# Nanobody substitutions at a loop and helix site on phosphoglycerate mutase

A loop phenylalanine, next to a glycine, marks this site on the target, the glycolytic enzyme phosphoglycerate mutase from Xylariales. The binder is a 113-residue nanobody. All structures and binding outcomes here are computed, not measured.

Target sequence: MPPTIHIMRHAESEHNVIRPDGDNIRDPDLTVPGRAYAQGVVFPHMANVRVVISSPLRRAVDTALIVFGDLLQEQNAKLVVIPELKEAGFRPSNTGSPAQELREEFGYAIQLGFLRDGWWYREASHGVRVAEEVAERARQARVYVRQVANGLNDDDHIVLVTHRGTVRHLVENAPRLKNVEFRSYRFANPAGDDEDAVLTEIIEIED

Starting binder: EVQLVESGGGVVQPGGSLRLSCVASRIIVSINAMAWYRQTPGNQRDWLATIEPDGDADYADSVKGRFTVSRDNAKNTVYLQMNSLRPEDTALYYCRDQVLTYWGQGTLVTVSS

The predicted pose of the binder on its target:
Amino acid sequence: MPPTIHIMRHAESEHNVIRPDGDNIRDPDLTVPGRAYAQGVVFPHMANVRVVISSPLRRAVDTALIVFGDLLQEQNAKLVVIPELKEAGFRPSNTGSPAQELREEFGYAIQLGFLRDGWWYREASHGVRVAEEVAERARQARVYVRQVANGLNDDDHIVLVTHRGTVRHLVENAPRLKNVEFRSYRFANPAGDDEDAVLTEIIEIED
Amino acid sequence: EVQLVESGGGVVQPGGSLRLSCVASRIIVSINAMAWYRQTPGNQRDWLATIEPDGDADYADSVKGRFTVSRDNAKNTVYLQMNSLRPEDTALYYCRDQVLTYWGQGTLVTVSS
């Protein structure tokens, strides 16, 4: 079977619980309960996880490192961050941190080479065009994930750590993910020659 | 099958230069952090250099200023240019994909008068 793609929502963060002032926190971090919950996660497919890819927003990076950091350290592997997995919208909570600040905070455990200056700037200000640009960014994320998957074995898994708004554009009939909840997908076209790199949900995964 | 194949090793005198190559099959070197390591007998593999997808490079203190990592995307190849070589640079040199975690087979560099 081709590599399995798990899509996970970040753990509880400050903007999720502090209202309305939380929306004014730039690139908010996880709450204490959010960290504790993520630390307790037993990911059922951990033995198969080969690559972890995250939104560069700190709440997603922290979630990925808390849940998968021991695995990544054991493998001497980097967490990948890509701007295409960032949250949709223009609130300060979705304003990211420059790559230098992320390097200072998270060290060399993460790959930052996809981040450009201002990677967190929102899509166009026109309503219909905003949705189209988020959809195109999500398509680009799927294409990148397919390129990663092409270098893996059929029993290898990839985890994406991202945001609720972005999940709506990554997959059809997107589930309403709770914090740290995930759903599993495969590429709909195993030949990998479709431009959109469409993902389809897996209802059951063998352990 | 994924392969990382190193070449360009050999015997060189102190102060000399070598250029190592790492050709990848089935994976794309331009989308992952690619690294060089080296190993002497009885020791762990030491990290030397990493090149990121944007071309940004980072180096271990022991080789900074003497070694340069680079990439040719059209040839799917990563390079290590080694200048001002010293006897302590004698080692087996490995290429690695730091995301997919594949290793090459290694190429031997001997620095000897």
């Amino acid at each position: 079977m081709p590599p399995t793609i798990h899509i996970m929502r970040h753990a509880e963060s400050e903007h999720n619980v502090i209202r309305p002032d939380g929306d004014n926190i730039r690139d908010p971090d996880l709450t204490v309960p959010g960290r504790a919950y993520a630390q307790g996660v037993v990911f059922p497919h951990m033995a198969n996880v080969r690559v972890v890819i995250s939104s560069p927003l700190r709440r997603a990076v922290d979630t990925a490192l808390i849940v998968f950091g021991d695995l990544l350290q054991e493998q001497n592997a980097k967490l990948v961050v890509i701007p295409e997995l960032k949250e949709a919208g223009f609130r300060p909570s979705n304003t990211g941190s420059p790559a230098q600040e992320l390097r200072e905070e998270f060290g060399y455990a993460i790959q930052l080479g996809f981040l450009r200056d201002g990677w967190w700037y929102r899509e166009a200000s026109h309503g219909v065009r905003v949705a189209e640009e988020v959809a195109e960014r999500a398509r680009q994320a799927r294409v990148y994930v397919r390129q990663v998957a092409n270098g893996l074995n059929d029993d290898d898994h990839i985890v994406l750590v991202t945001h609720r708004g972005t999940v709506r554009h990554l997959v059809e009939n997107a589930p309403r993910l709770k914090n740290v909840e995930f759903r599993s997908y495969r590429f709909a076209n195993p030949a990998g020659d479709d431009e959109d790199a469409v993902l389809t949900e897996i209802i059951e995964i063998e352990d | 099958e994924v392969q990382l194949v190193e070449s360009g090793g050999g015997v060189v005198q102190p102060g000399g230069s070598l250029r190592l190559s790492c050709v990848a099959s089935r994976i794309i070197v331009s989308i992952n952090a690619m690294a060089w390591y080296r190993q002497t007998p009885g020791n762990q593999r030491d990290w030397l250099a990493t090149i990121e997808p944007d071309g940004d490079a980072d180096y271990a203190d022991s080789v900074k200023g003497r070694f340069t990592v680079s990439r040719d995307n059209a040839k799917n190849t990563v390079y290590l240019q080694m200048n001002s070589l010293r006897p302590e640079d004698t080692a087996l040199y490995y290429c690695r994909d730091q995301v997919l975690t594949y290793w090459g087979q290694g190429t031997l560099v001997t620095v000897s008068s």

Numbering is sequential along each chain, not by an antibody scheme. Of the binder's three recognition loops, CDR1 reaches the target helix bearing Y144, CDR2 meets the loop bearing F114, and CDR3 lies against target R50, N76 to V80, and G151. Each mutant carries substitutions in the binder and is compared with the reference, the best design so far.

## 1. N32K, P53I and Y102L

Binder N32 grazes target Q111 and Y144, P53 rests on Q111, G113 and F114, and Y102 hydrogen-bonds to the G151 backbone. The mutant ranks far worse. No reliable binding geometry emerges, so the cause is uncertain, although losing the rigid proline may loosen CDR2.

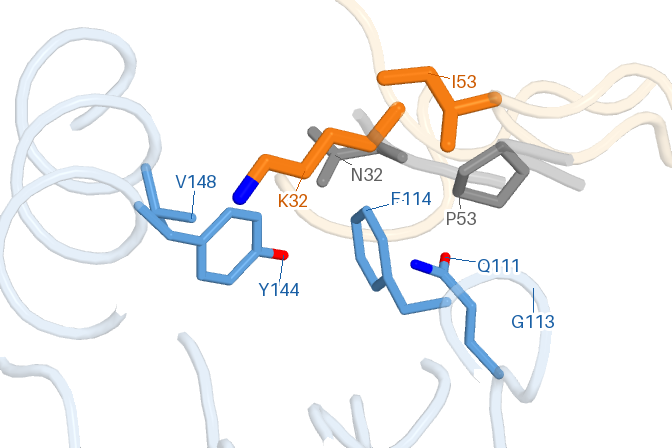
P53I and N32K, overlaid on the reference pose near target Q111, F114 and Y144, with old side chains gray, new ones orange and target residues blue. Dashes in these pictures mark polar contacts in a single prediction; the text goes by what most predictions agree on, which may be fewer bonds.

## 2. R26Q, D54L and Y102W

Binder R26 skims target N150 and G151, D54 lies against G113 with a hydrogen bond between their backbones, and Y102 bonds to G151. The substitutions are predicted to weaken binding greatly. Q26 stays marginal, L54 adds target F114 and R116, and W102 keeps its bond while reaching R50 and N153. However, binder A33 loses packing against target K78, as do E52 and P53 against Q111, suggesting that the new side chains displace central contacts.

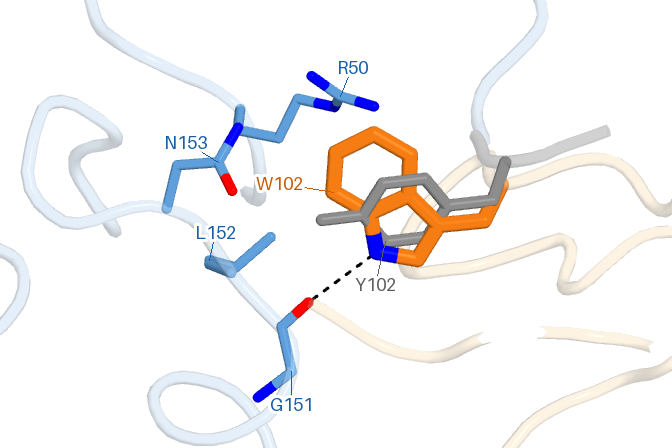
Y102W beside target R50, G151, L152 and N153.

## 3. P53S, R96Y and Y102F

Binder R96 touches target N76 and hydrogen-bonds to the Q75 and N76 backbones, while P53 sits on the F114 loop and Y102 bonds to G151. The modelled interaction gets weaker. Y96 keeps the Q75 bond and N76 packing, but S53 only brushes G113, and F102, lacking a hydroxyl, has no lasting contact. Binder E52 also loses its bond to target L112. These losses plausibly outweigh gains that include an E52 salt bridge with target K78.

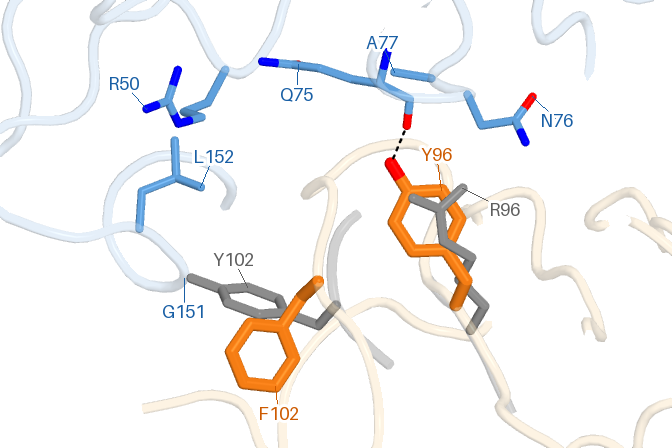
R96Y and Y102F with target R50, Q75, N76 and G151.

## 4. I28G, D54S and Q98M

Binder I28 lightly contacts target Q147, while D54 and Q98 pair backbone to backbone with G113 and K78, respectively. This mutant ranks worse. None of the new residues holds a steady contact, and binder E52 loses its bonds to target L112 and G113. Since the lost bonds involve main-chain atoms, a shift in loop position is a likely explanation.

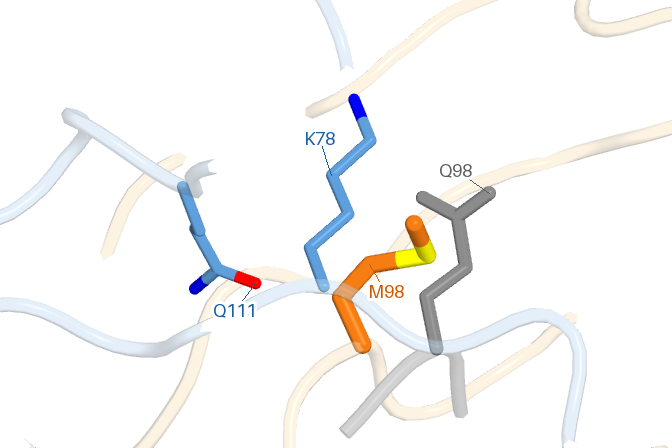
Q98M near target K78 and Q111.

## 5. P53N, Q98P and T101N

Binder P53 covers the target's F114 loop, Q98 pairs with K78, and T101 hydrogen-bonds to R50 while touching A77. The combination is predicted to be severely damaging, and the binder cannot be placed with confidence. Proline lacks an amide hydrogen and restricts the main chain, so P98 may disrupt the backbone pairing, though its effect is not isolated.

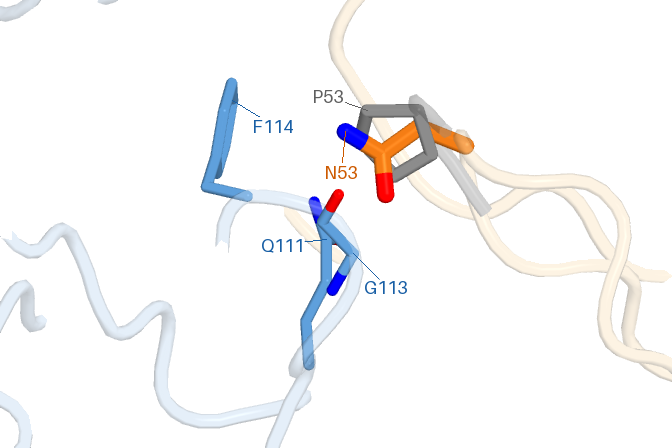
P53N with target Q111, G113 and F114.

## 6. I31M and R96Q

Binder I31 leans on target Y144 and Q147, and R96 bonds to the Q75 and N76 backbones. The pair is predicted to strengthen binding, and both substitutions enter the reference. M31 touches target F114 and Y144, Q96 preserves the backbone bonds, and binder Y37 and W103 close onto target N76. Flexible methionine may bridge loop and helix, while the smaller glutamine may let the framework approach. Either could explain the gain.

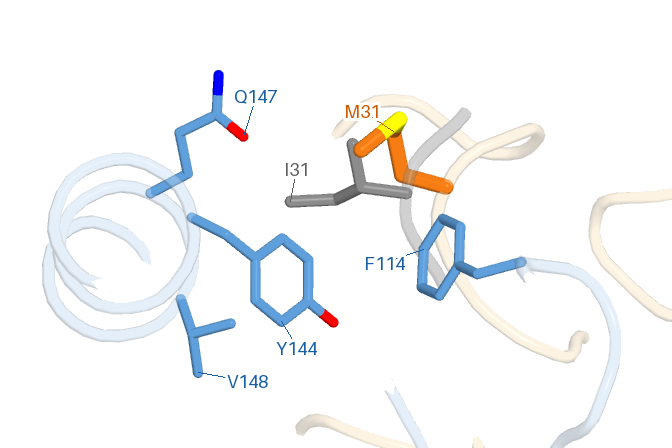
I31M among target F114, Y144, Q147 and V148.

## 7. Q96S and T101Y

Binder Q96 engages target Q75 and N76, and T101 contacts R50 and A77. Against the new reference, the mutant ranks far worse. There is no dependable pose to inspect, but serine may be too short to reach the target backbone, and tyrosine too large for threonine's space.

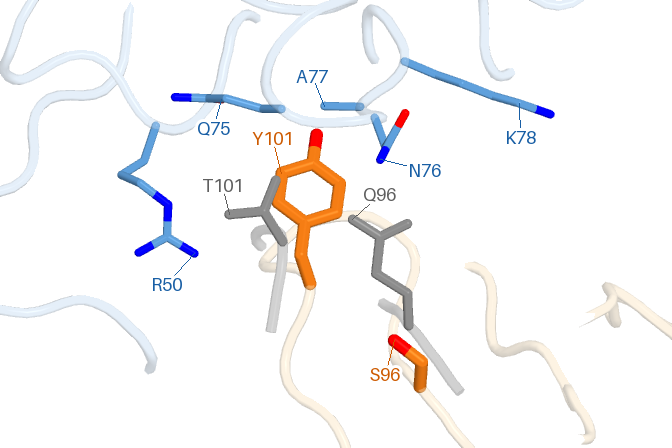
T101Y and Q96S near target R50, Q75, N76 and A77.

## 8. D54Y, Q98W and V99T

Binder D54 touches target G113, Q98 pairs with K78, and V99 nestles against the strand residues V51 and V80. The modelled interaction becomes much weaker, and the binder's placement is unresolved. Threonine may put a hydroxyl against nonpolar valines, or tryptophan may crowd K78, but the three effects cannot be separated.

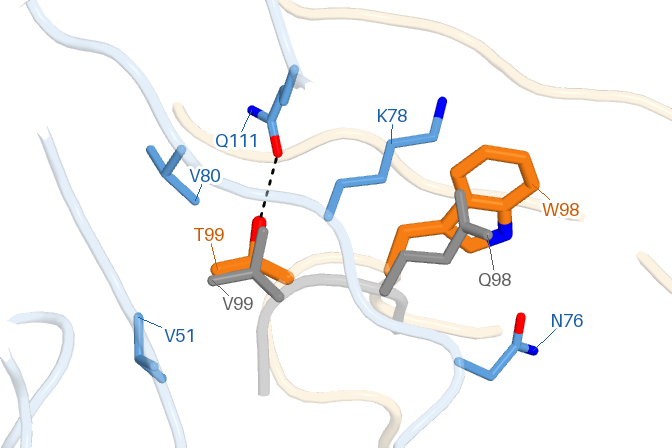
V99T and Q98W with target V51, K78 and V80.

## 9. M31V and E52S

Binder M31 spans target F114 and Y144. E52 forms a salt bridge with target R103, touches Q111 and bonds to the L112 and G113 backbones. Shortening both is predicted to weaken binding sharply. No trustworthy complex results, possibly because serine has neither the charge nor the reach to maintain glutamate's network.

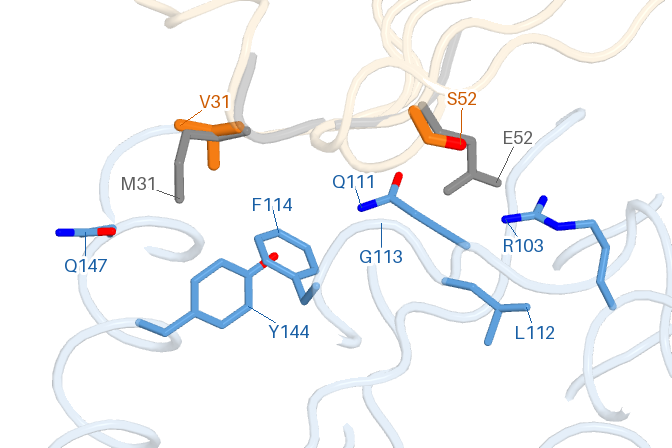
E52S and M31V near target R103, G113, F114 and Y144.

## 10. N32K, P53K and L100R

Binder N32 is just within reach of target Q111 and Y144, P53 rests on the F114 loop, and L100 lies against G151 and L152. The mutant ranks far worse and yields no convincing pose. Positive side chains probably suit these partly nonpolar surfaces poorly, particularly with target R50 and K78 nearby.

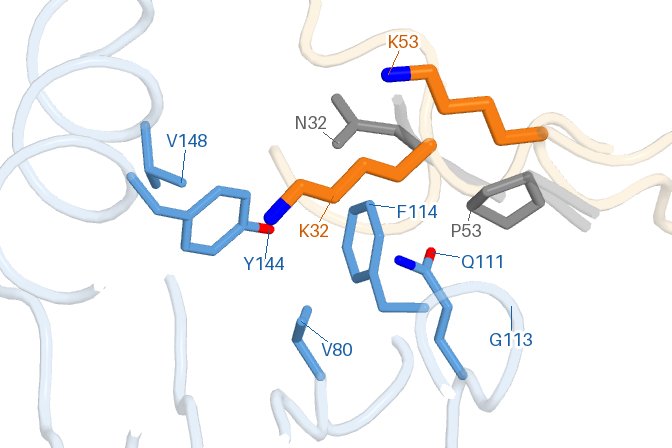
P53K and N32K, overlaid on the reference pose near target Q111, F114 and Y144.

## 11. T50R, E52D and Y102R

Binder T50 grazes target K78, E52 links R103 with the L112 and G113 backbones, and Y102 bonds to G151. These substitutions are predicted to be highly damaging, leaving the geometry uncertain. Aspartate keeps the charge but may fall short of glutamate's partners, and the added arginines may be repelled by the target's basic residues.

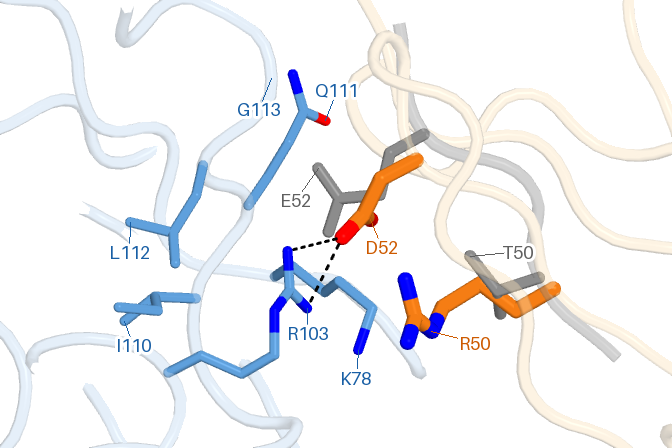
E52D and T50R with target K78, R103, L112 and G113.

## 12. P53A, D56T and Y102N

Binder P53 contacts the target's F114 loop, D56 skims R103, and Y102 touches and bonds to G151. The modelled interaction weakens. A53 and T56 make no persistent contact, N102 merely brushes target R50, and binder D54 leaves G113. The smaller side chains at 53 and 102 seem unable to fill the vacated space.

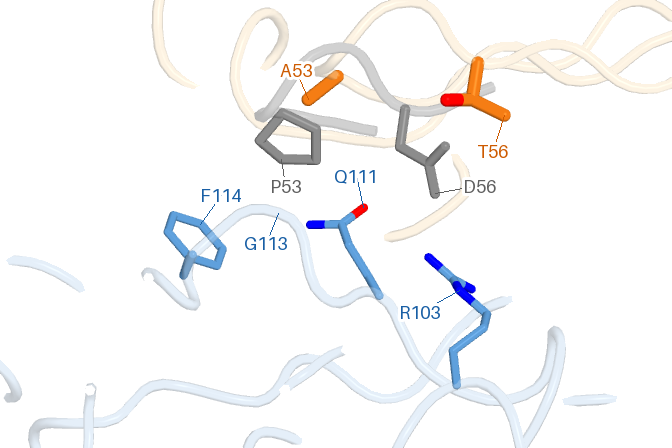
P53A and D56T near target R103, Q111, G113 and F114.

## 13. N32F, D58N and Q96R

Binder N32 makes only glancing contact with target Q111 and Y144, D58 rests on Y108, and Q96 bonds to Q75 and N76. The mutant ranks better and becomes the reference. F32 now packs against target V148, while N58 and R96 keep their predecessors' contacts. Binder R26 and the M31 backbone gain bonds to target N150 and Q111, respectively, though Y37 and W103 lose their packing with N76. Covering nonpolar V148 is a plausible benefit, but it is not tested alone.

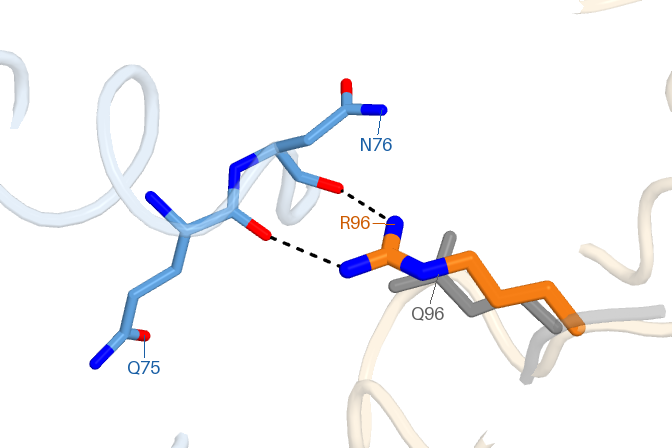
Q96R beside target Q75 and N76.

## 14. M31I, D54Y and R96Y

Binder M31 now touches target Y144 and Q147 and bonds through its backbone to Q111. D54 meets target G113, and R96 holds Q75 and N76. The set is predicted to be advantageous and is carried forward. I31 keeps the helix packing and moves its backbone bond to Y144, Y54 lies against F114 and R116, and Y96 retains the backbone bonds. The ring at 54 may add useful surface. D54Y and R96Y also appear in mutants 8 and 3, so the accompanying residues seem to matter.

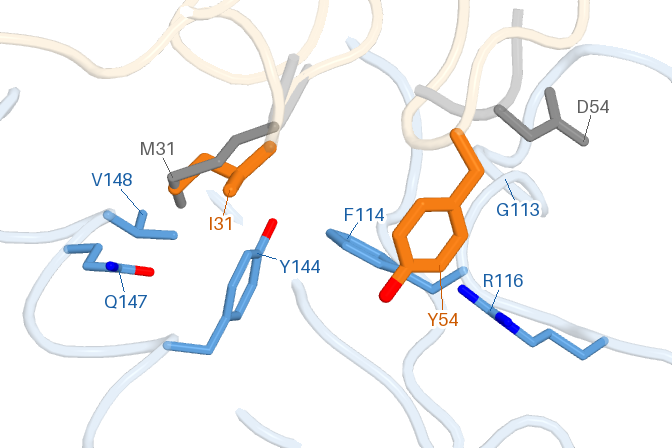
M31I and D54Y with target F114, R116, Y144 and Q147.

## 15. Y54F and L100D

Binder Y54 contacts target F114 and R116, while L100 covers G151 and L152 and bonds through its backbone to R50. The pair is predicted to weaken binding greatly, and no credible pose is found. Phenylalanine preserves the ring, so the likelier cause is the cost of burying aspartate in leucine's nonpolar seat.

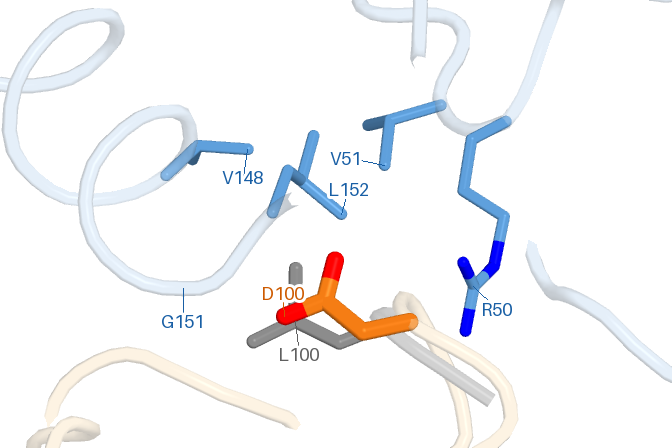
L100D near target R50, V51, G151 and L152.

## 16. R26Y, Y96F and L100S

Binder R26 bonds to the target backbone at N150, Y96 does so at Q75 and N76, and L100 rests on G151 and L152. The mutant ranks far worse. Y26 scarcely reaches the target, F96 touches N76 without hydrogen bonds, and S100 keeps only its backbone bond to R50. Binder Y37 and Y102 also lose their bonds to target N76 and G151. Polar and nonpolar losses probably both contribute.

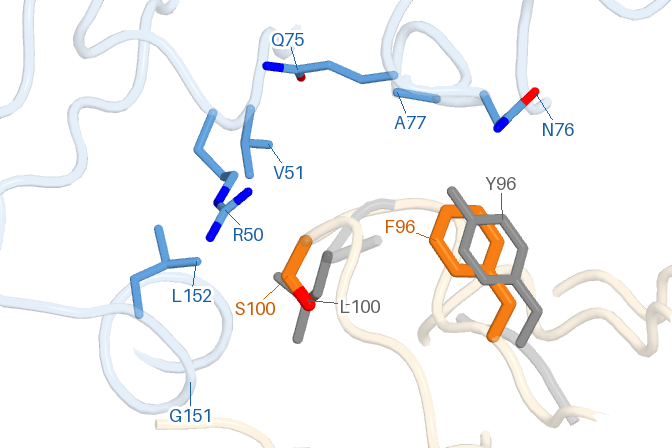
L100S and Y96F with target R50, Q75, N76, G151 and L152.

## What the predictions favor

Mutant 14 is the best design overall and ranks far better than the start. Its net substitutions are N32F, D54Y, D58N and R96Y.

Final binder: EVQLVESGGGVVQPGGSLRLSCVASRIIVSIFAMAWYRQTPGNQRDWLATIEPYGDANYADSVKGRFTVSRDNAKNTVYLQMNSLRPEDTALYYCYDQVLTYWGQGTLVTVSS

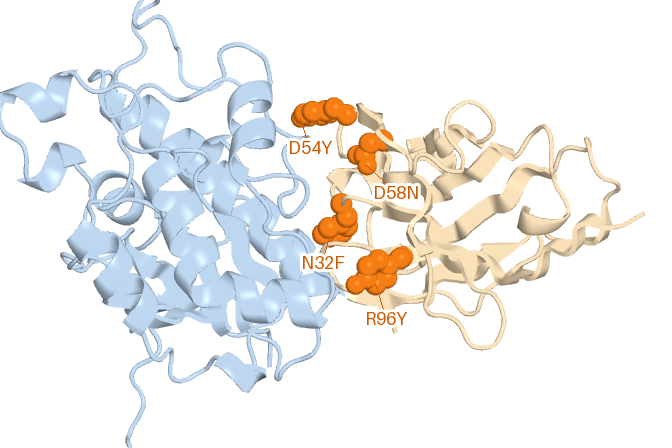
The final complex, with the target pale blue, the binder pale orange and side chains that differ from the start as orange spheres.

The predictions favor nonpolar side chains against the target's helix and strands: isoleucine or methionine at binder position 31 on Y144, phenylalanine at 32 on V148, valine at 99 on V51 and V80, and leucine at 100 on G151 and L152. At the target's F114 loop they favor proline at 53 and accommodate tyrosine at 54.

They also favor side chains that hydrogen-bond to the target backbone. Binder E52 reaches L112 and G113 while pairing with R103, and Y102 reaches G151. Position 96 suits a long hydrogen-bond donor facing Q75 and N76, with arginine, glutamine and tyrosine each appearing in an improved design. Binder Q98 and T101 are retained throughout the improvements, facing target K78 and R50.

Because every mutant combines substitutions, these preferences remain inferences. The predictions disfavor designs that replace binder P53, Q98 or Y102, shorten E52, put lysine at 32, use serine or phenylalanine at 96, or make V99 or L100 polar or charged.